# Side-chain replacements in a minibinder against a LytTR family regulator

The target, a LytTR family transcriptional regulator from Capnocytophaga: MGACKEQWAAFVWAYAQNYHAQQQGFERLSIRTAEGIELIPLASILYLQSDKGYTTFCLESRETILISKVLKVYEALLPASQFIRCHQSYLVNARYVRKYYKEGILELTTGEHIPVAERRRELVQQWLMKSE

The starting minibinder, 89 residues long: MSVEELLEELIMEAIRKGSEDITDVGFFLLMMYENEEEGYTPEEILENAAEWARRNGMYRLARIVEEALREGGEYSLERAAERLMRELQ

Predicted structure:
């Protein structure tokens, strides 16, 4: 049912707040990688792409960073005012969305086409109209 | 309690207890369970979780997941969640 969803959402919000308090705000993610610690400015992230237990950060520079955590972790940590889960496998930075096509495709400023799941199309459209 | 609720409870408790590994396993299980494009069976979810946990050095948690998988049955995912919850106690 839906009663536990408010508890879950509030808990996830608190989880993100505590994480970012340790990072001195919401401007960067601190991520452990094979090479060390990556400090990733949120503004540099185009989108994240899921492959089961792994998430690829796709940056505006075209650099990619592979992390062994599922996309849902980052959906919880990244601000919902800036990142939208348009598809099971994609979390997109709305700053880089150039166009939304009626057949459920987001075109990014860098040329990528990201699918929007059918059941998320209306939500994504409304989200984009609100983003100023 | 539904599978989704069990997994959300597991994640919340793992975060409260400061277990990053169980938090990560919990999110893995929940995301596979929620998959909109693939109808993963409980066995497939547990197989993938165990493999992923082992590749990432979480050998004890992988064994817990594998034990629930080996025992099998339609409640194997719930059993895995419950066993992971006990690790937090």
């Amino acid at each position: 049912m839906g009663a536990c969803k408010e508890q879950w959402a509030a808990f996830v919000w608190a989880y993100a707040q505590n994480y970012h308090a340790q990072q001195q705000g919401f401007e960067r993610l601190s991520i452990r990688t094979a090479e060390g610690i990556e400090l990733i400015p949120l503004a540099s992230i185009l989108y994240l792409q899921s492959d089961k237990g792994y998430t690829t950060f796709c940056l505006e520079s075209r650099e990619t960073i592979l992390i062994s955590k599922v996309l849902k972790v980052y959906e919880a940590l990244l601000p919902a005012s800036q990142f939208i889960r348009c598809h099971q496998s994609y979390l997109v930075n709305a700053r880089y969305v150039r166009k939304y096509y009626k057949e459920g495709i987001l075109e990014l400023t860098t040329g990528e086409h990201i699918p929007v799941a059918e059941r998320r199309r209306e939500l994504v459209q409304q989200w984009l109209m609100k983003s100023e | 309690m539904s599978v989704e609720e069990l997994l959300e409870e597991l994640i919340m408790e793992a975060i409260r207890k400061g277990s990053e590994d169980i938090t990560d396993v919990g999110f893995f299980l929940l995301m596979m369970y929620e998959n909109e494009e693939e109808g993963y069976t409980p066995e497939e979810i547990l197989e993938n979780a165990a493999e992923w946990a082992r590749r990432n050095g979480m050998y004890r948690l992988a064994r817990i997941v594998e034990e629930a998988l080996r025992e099998g049955g339609e409640y194997s995912l719930e059993r895995a969640a419950e066993r992971l919850m006990r690790e937090l106690q």

The site has an aromatic side, where target W8, F11 and Y15 project from a helix and meet the binder's first helix. The binder's second helix lies along target K69, V70, L71, K72 and V73, a mix of positive and nonpolar side chains. The following binder loop reaches target H87, Q88, R119 and R120, and the third helix sits by target K52, G53 and Y54.

All structures and changes in binding described here are computed predictions, and none has been checked by experiment. Each variant is compared with its parent, the best design up to that point.

## 1. What does E8V+D24Y do?

The modelled interaction gets much weaker. In the parent, binder E8 on the first helix forms a salt bridge with target K5, and binder D24 on the second pairs with target K69. Neither valine nor tyrosine supplies that negative charge. The variant has no reliable placement on the target, so its new contacts are unknown.

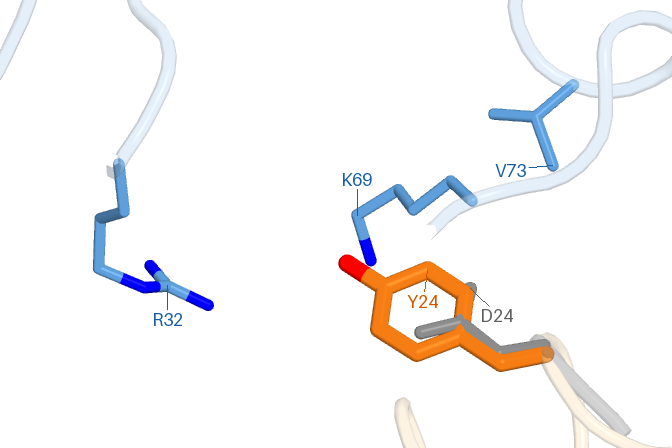
D24Y overlaid on the parent's pose near target R32, K69 and V73, with the old side chain gray, the new one orange and target residues blue. Dashes in these pictures mark polar contacts in a single prediction; some don't hold up in repeat predictions, and the text doesn't count them.

## 2. How does D24N+F27L fare?

It comes out far behind in the prediction, with no dependable bound structure. Binder F27, on the second helix, rests among target W8, Y15, K72 and V73. Leucine is smaller and may fill that space poorly, while asparagine removes the charge facing target K69. Either replacement could be responsible.

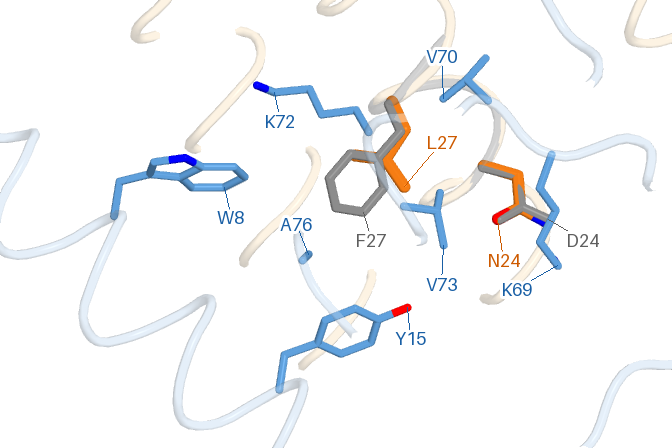
F27L and D24N on the parent's pose, with target W8, Y15, K69, K72 and V73.

## 3. What follows from E8G+F28L+W52F?

A large predicted loss follows, and the binder's position becomes uncertain. In the parent, binder F28 covers target G53 and V70, while binder W52 on the third helix hydrogen-bonds to the backbone of that glycine. Phenylalanine cannot donate this bond, and leucine offers less surface than the ring it replaces. Glycine at binder position 8 may also loosen the first helix.

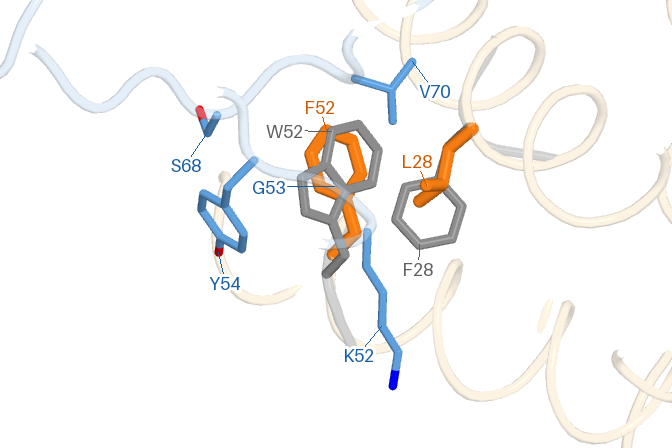
F28L and W52F superimposed on the parent's pose, beside target G53, Y54 and V70.

## 4. Where does D24P+E34F land?

The calculation strongly disfavors it and settles on no clear arrangement. Both replacements remove second-helix salt bridges, from binder D24 to target K69 and from binder E34 to target K72. Proline also lacks the backbone NH that a helix uses, so the damage may extend to the fold.

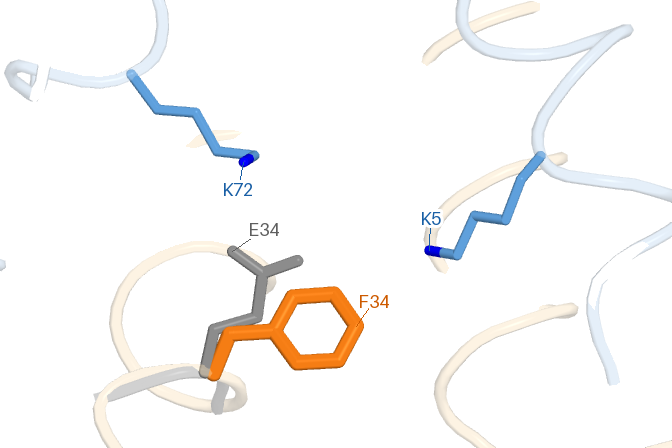
E34F laid over the parent's pose, near target K5 and K72.

## 5. What happens with R16Q+E20S+F27M?

Predicted binding falls sharply, leaving no trustworthy contacts to inspect. In the parent, binder R16 lies against target F11, and binder E20 pairs with target R32 and K69. Serine is short and uncharged, and flexible methionine may be a poor substitute for the flat ring of binder F27.

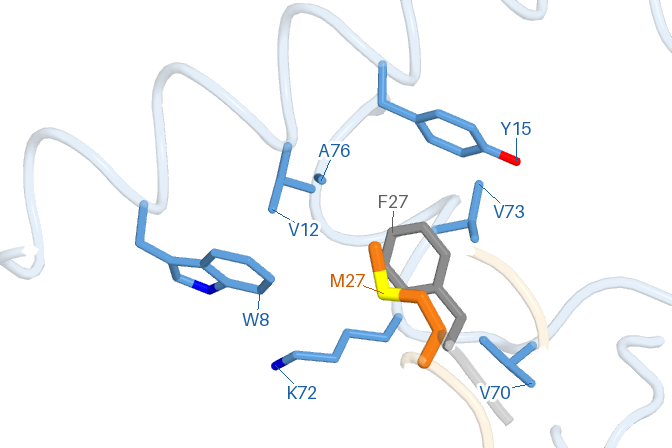
F27M among target W8, Y15, K72 and V73.

## 6. How does F27M+E37Q compare with the parent?

It trails far behind in the prediction and cannot be placed with confidence. Binder E37, in the loop, hydrogen-bonds to target H87, which glutamine could in principle also do. Suspicion therefore falls on the recurring F27M, although no variant tests it alone.

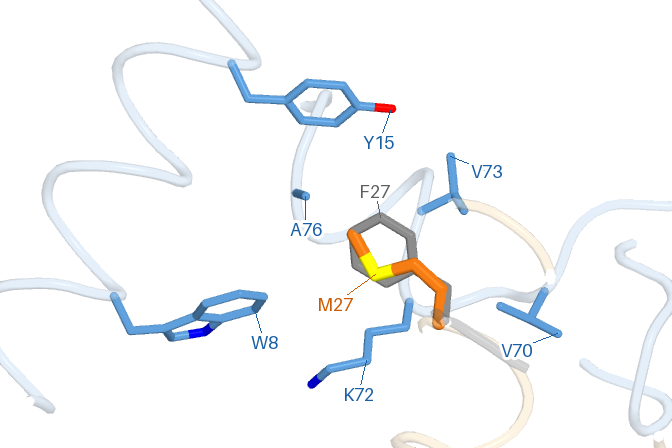
F27M with target W8, Y15, V70, V73 and A76.

## 7. What is the effect of F27I+M31I+W52T?

The result is a large predicted loss, with the binding geometry unresolved. The parent's M31, on the second helix, lies along target V70, L71 and K72. The incoming residues all branch close to the backbone, which tends to suit helices less well, and the binder gives up aromatic rings at both 27 and 52.

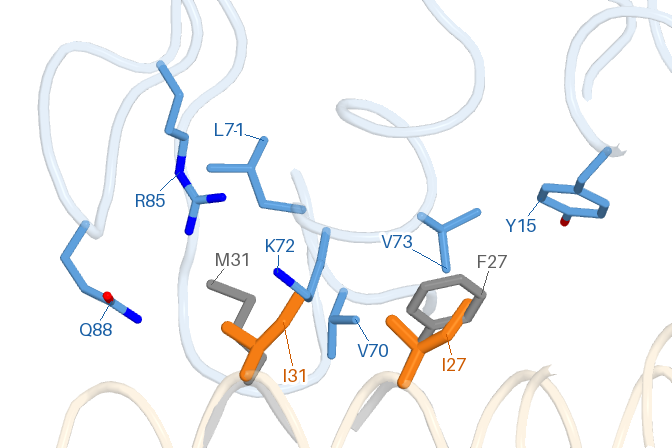
F27I and M31I on the parent's pose, near target Y15, V70, L71, K72 and V73.

## 8. Which way does E8L+E20D move the prediction?

The modelled interaction gets weaker, though less drastically than in the earlier variants. Binder L8 touches target C4 and W8 but cannot pair with target K5. Binder D20 holds no lasting contact, suggesting that aspartate is too short to reach target R32 and K69 as glutamate does. Packing shifts elsewhere too, with binder M31 leaving target L71 and K72 and meeting target K52.

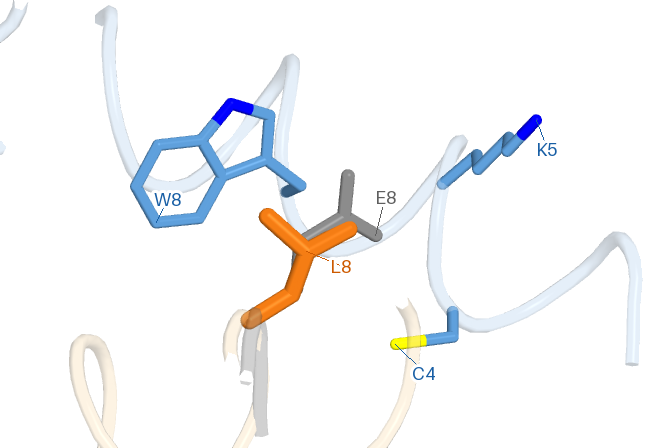
E8L beside target C4, K5 and W8.

## 9. What comes of L30P+E36Y?

This pair is heavily disfavored by the calculation, which yields no credible complex. Binder L30 leans on target K72, and proline there probably distorts the second helix. In the binder loop, tyrosine removes the charge with which E36 engages target R119 and R120.

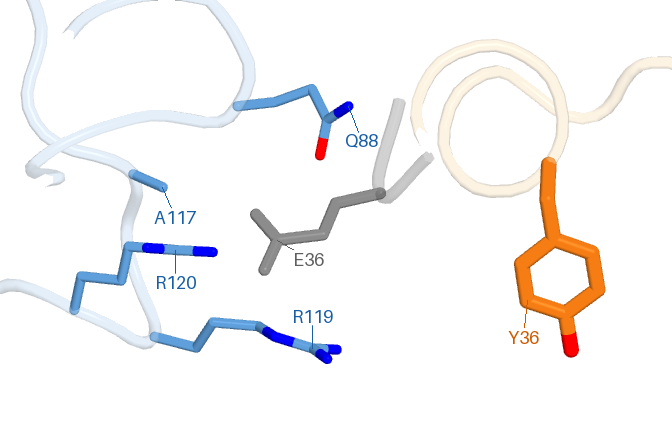
E36Y overlaid on the parent's pose, by target Q88, R119 and R120.

## 10. How does M12Y+M31L+E36W turn out?

It finishes far behind in the prediction, its placement in doubt. Binder M12, on the first helix, fits against target W8 and F11, where a rigid tyrosine may be hard to accommodate. Leucine reshapes binder position 31, and tryptophan replaces the acid facing the target arginines. Their separate effects cannot be told apart.

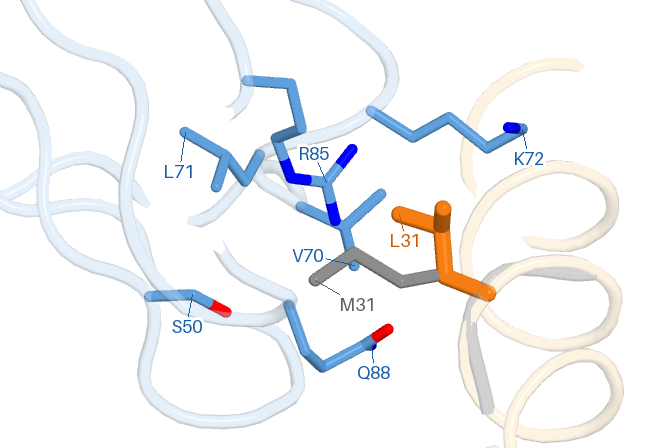
M31L on the parent's pose, with target V70, L71, K72, R85 and Q88.

## 11. What does M12E+N35D bring?

It brings a large predicted loss. Binder E12 still meets target W8 and F11, but holding a charge against those rings is probably costly. In the loop, binder D35 only grazes target Q88, which the asparagine packed against. Binder F27 also loses target W8, and binder E36 and E37 lose their links to target R120 and H87, respectively.

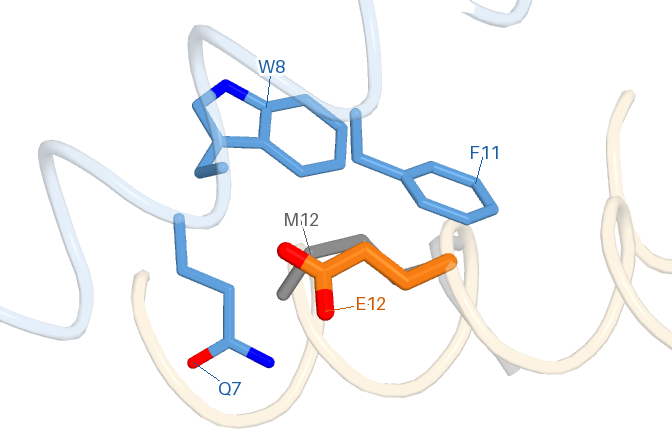
M12E next to target Q7, W8 and F11.

## 12. How is E5Q+M12L+F28P judged?

The modelled interaction becomes far weaker, and no reliable pose emerges. Binder E5 only brushes target M1 and C4, and leucine keeps binder position 12 nonpolar. F28P looks the likeliest cause, since it removes the ring over target G53 and V70 and puts proline inside a helix, but it is not isolated here.

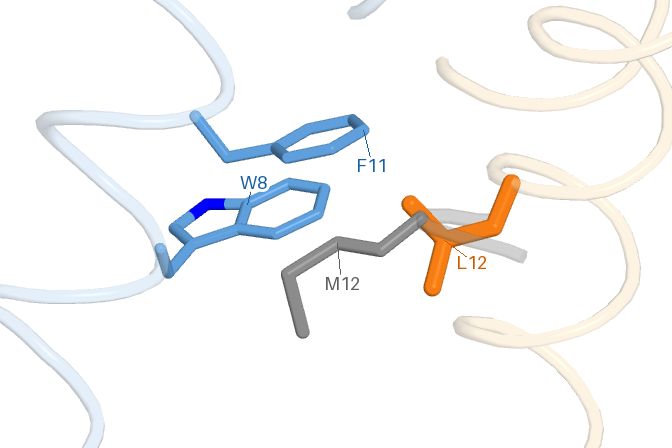
M12L superimposed on the parent's pose, near target W8 and F11.

## 13. What about Y40T+W52S?

The calculation strongly disfavors it and leaves its position unsettled. Binder Y40, in the loop, makes only glancing contact with target K52. Binder W52 is more involved, and serine is probably too small to reproduce its packing against target G53 and Y54 or its hydrogen bond.

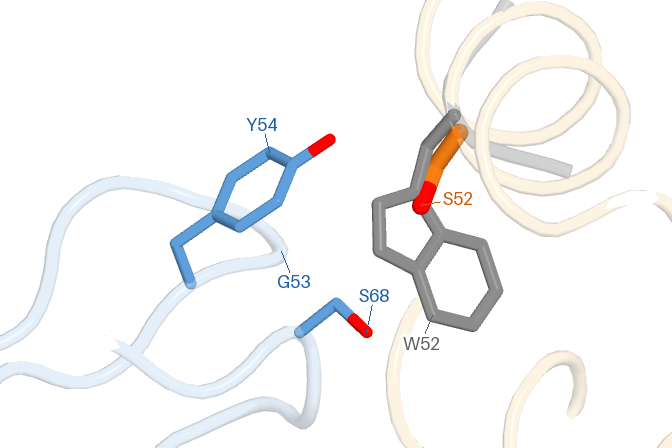
W52S on the parent's pose, beside target G53, Y54 and S68.

## 14. Where does M31D+N35D land?

It comes out ahead in the prediction and becomes the new parent. Where methionine offered only packing, binder D31 forms a salt bridge with target R85 and hydrogen-bonds to target Q88 through both side chain and backbone, while still touching target K72. Binder D35 rests against target Q88.

The gain comes despite lost contacts from binder R16, E36 and E37 to target F11, R120 and H87, respectively. The new polar bonds make D31 the plausible source, especially as N35D also appears in the disfavored variant 11, but neither replacement is tested alone.

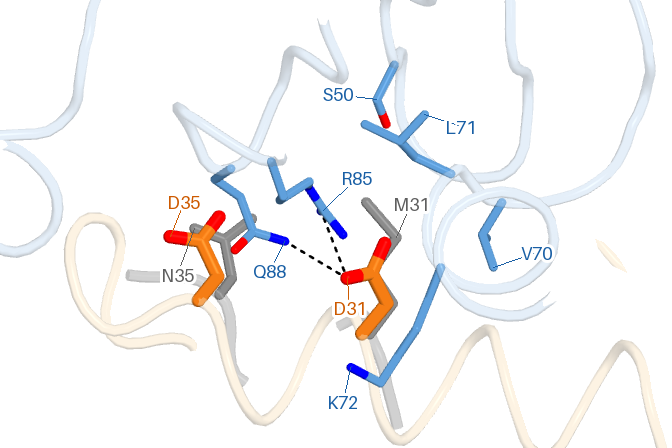
M31D and N35D with target V70, K72, R85 and Q88.

## 15. What does F27P+E44Q do?

Predicted binding drops steeply, and the complex is no longer well defined. Binder E44, on the third helix, has no persistent target contact, whereas binder F27 nestles among target Y15, K72, V73 and A76 in this parent. Losing that ring and interrupting its helix is the more likely explanation.

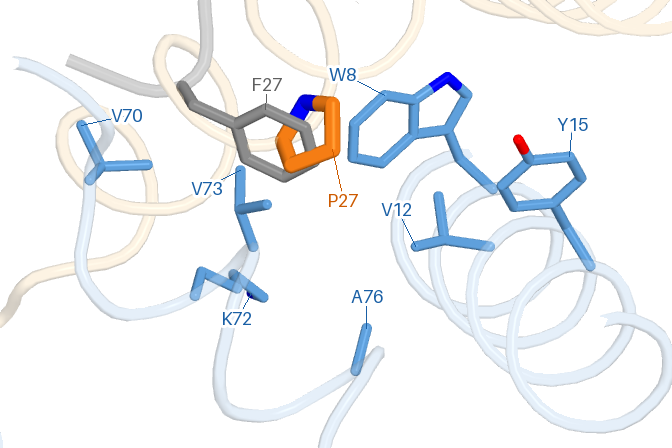
F27P among target W8, Y15, K72, V73 and A76.

## 16. How does E8K+M32F+M58L fare?

The modelled interaction gets stronger, and all three replacements join M31D+N35D in the parent. Binder F32, on the second helix, reaches target K52, where methionine had no stable contact; the ring may suit the lysine's hydrocarbon stem. Binder K8 gives up the salt bridge to target K5 but stays against target W8, so that bridge appears dispensable here. Binder position 58, in a loop, makes no steady contact before or after.

Elsewhere, binder R16 regains target F11, and binder D31 adds packing with target V70 and a hydrogen bond to the backbone of target K72. The credit belongs to the set as a whole.

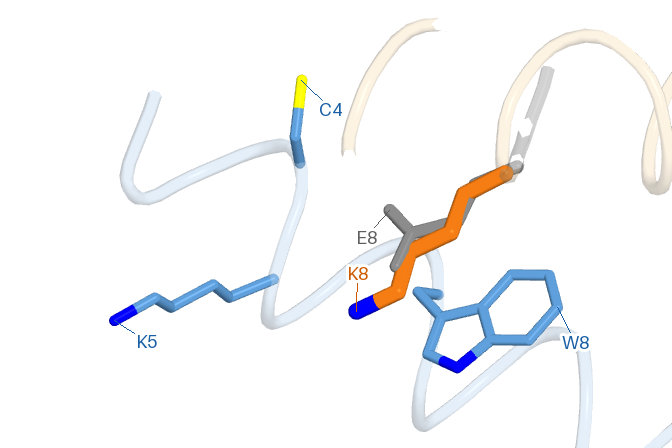
E8K beside target C4, K5 and W8.

## 17. What follows from T23V+T41S?

The prediction is essentially unchanged, so the parent is kept. Neither binder threonine has a lasting target contact. Binder V23, on the second helix, merely skims target Y15, and binder S41 in the loop stays unengaged, which fits a neutral outcome.

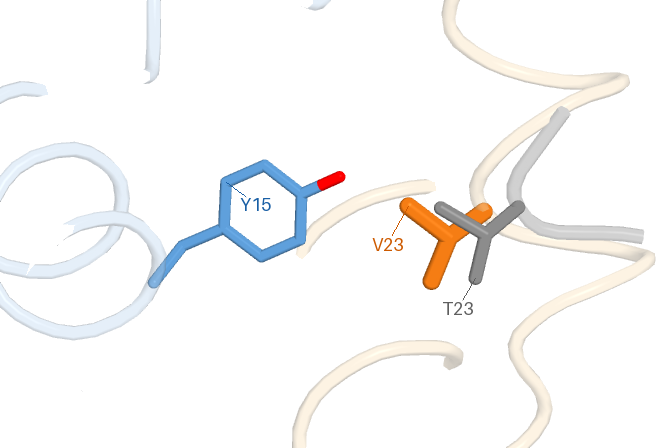
T23V near target Y15.

## 18. What happens with E20I+E36N+E37R?

The variant suffers a large predicted loss. Binder I20 hardly reaches target K69 and binder N36 lets go of target R119, so the salt bridges at both positions vanish. Binder R37 finds target Q88 and hydrogen-bonds to target S89, where glutamate only brushed target H87 and A117, while binder M12 loses target Q7. Removing acids and adding a positive charge probably suits this basic surface poorly.

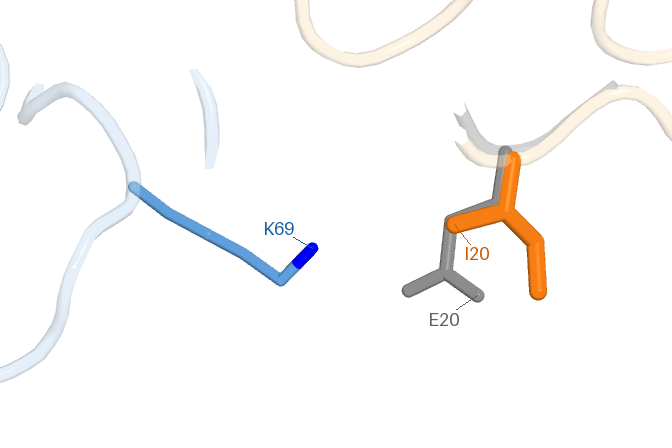
E20I near target K69.

## The resulting design

The best design is variant 16, which carries E8K+M31D+M32F+N35D+M58L. It comes out far ahead of the start in the prediction, with a confidently modelled interface.

Its sequence: MSVEELLKELIMEAIRKGSEDITDVGFFLLDFYEDEEEGYTPEEILENAAEWARRNGLYRLARIVEEALREGGEYSLERAAERLMRELQ

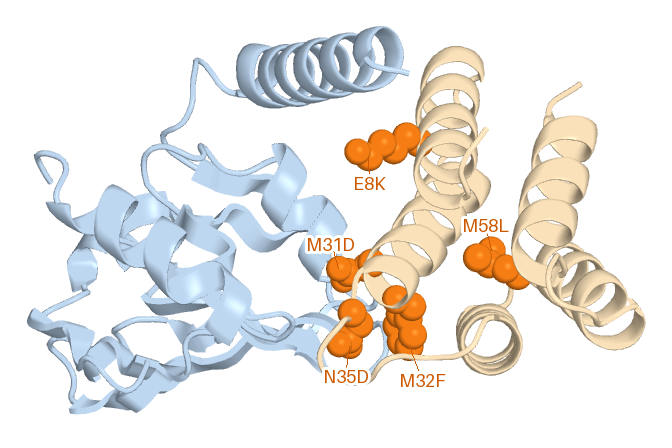
The whole final complex, with the target pale blue, the binder pale orange and side chains that differ from the start as orange spheres.

## What this target wants from a binder

The predictions favor nonpolar packing from binder I11, M12 and I15 against the aromatic patch of target W8, F11 and Y15. They also favor keeping aromatic rings at binder F27, between that patch and target K72 and V73, and at binder F28 and W52, around target G53. Every variant that alters binder position 12, 27, 28 or 52 falls far behind, though always with other replacements present.

Around this core, the calculation favors acids facing the target's basic residues: binder E20 and D24 at target K69, binder E34 at target K72, and binder E36 at target R119. Binder D31, introduced with D35, extends the pattern to target R85 and Q88. The favored design also has a ring at binder position 32 against target K52, and accepts lysine at binder position 8 against target W8.

The predictions argue against proline in the second helix, smaller side chains in place of the core rings, a charge at binder position 12, and shortening or neutralizing the acids that reach target K69 and R119.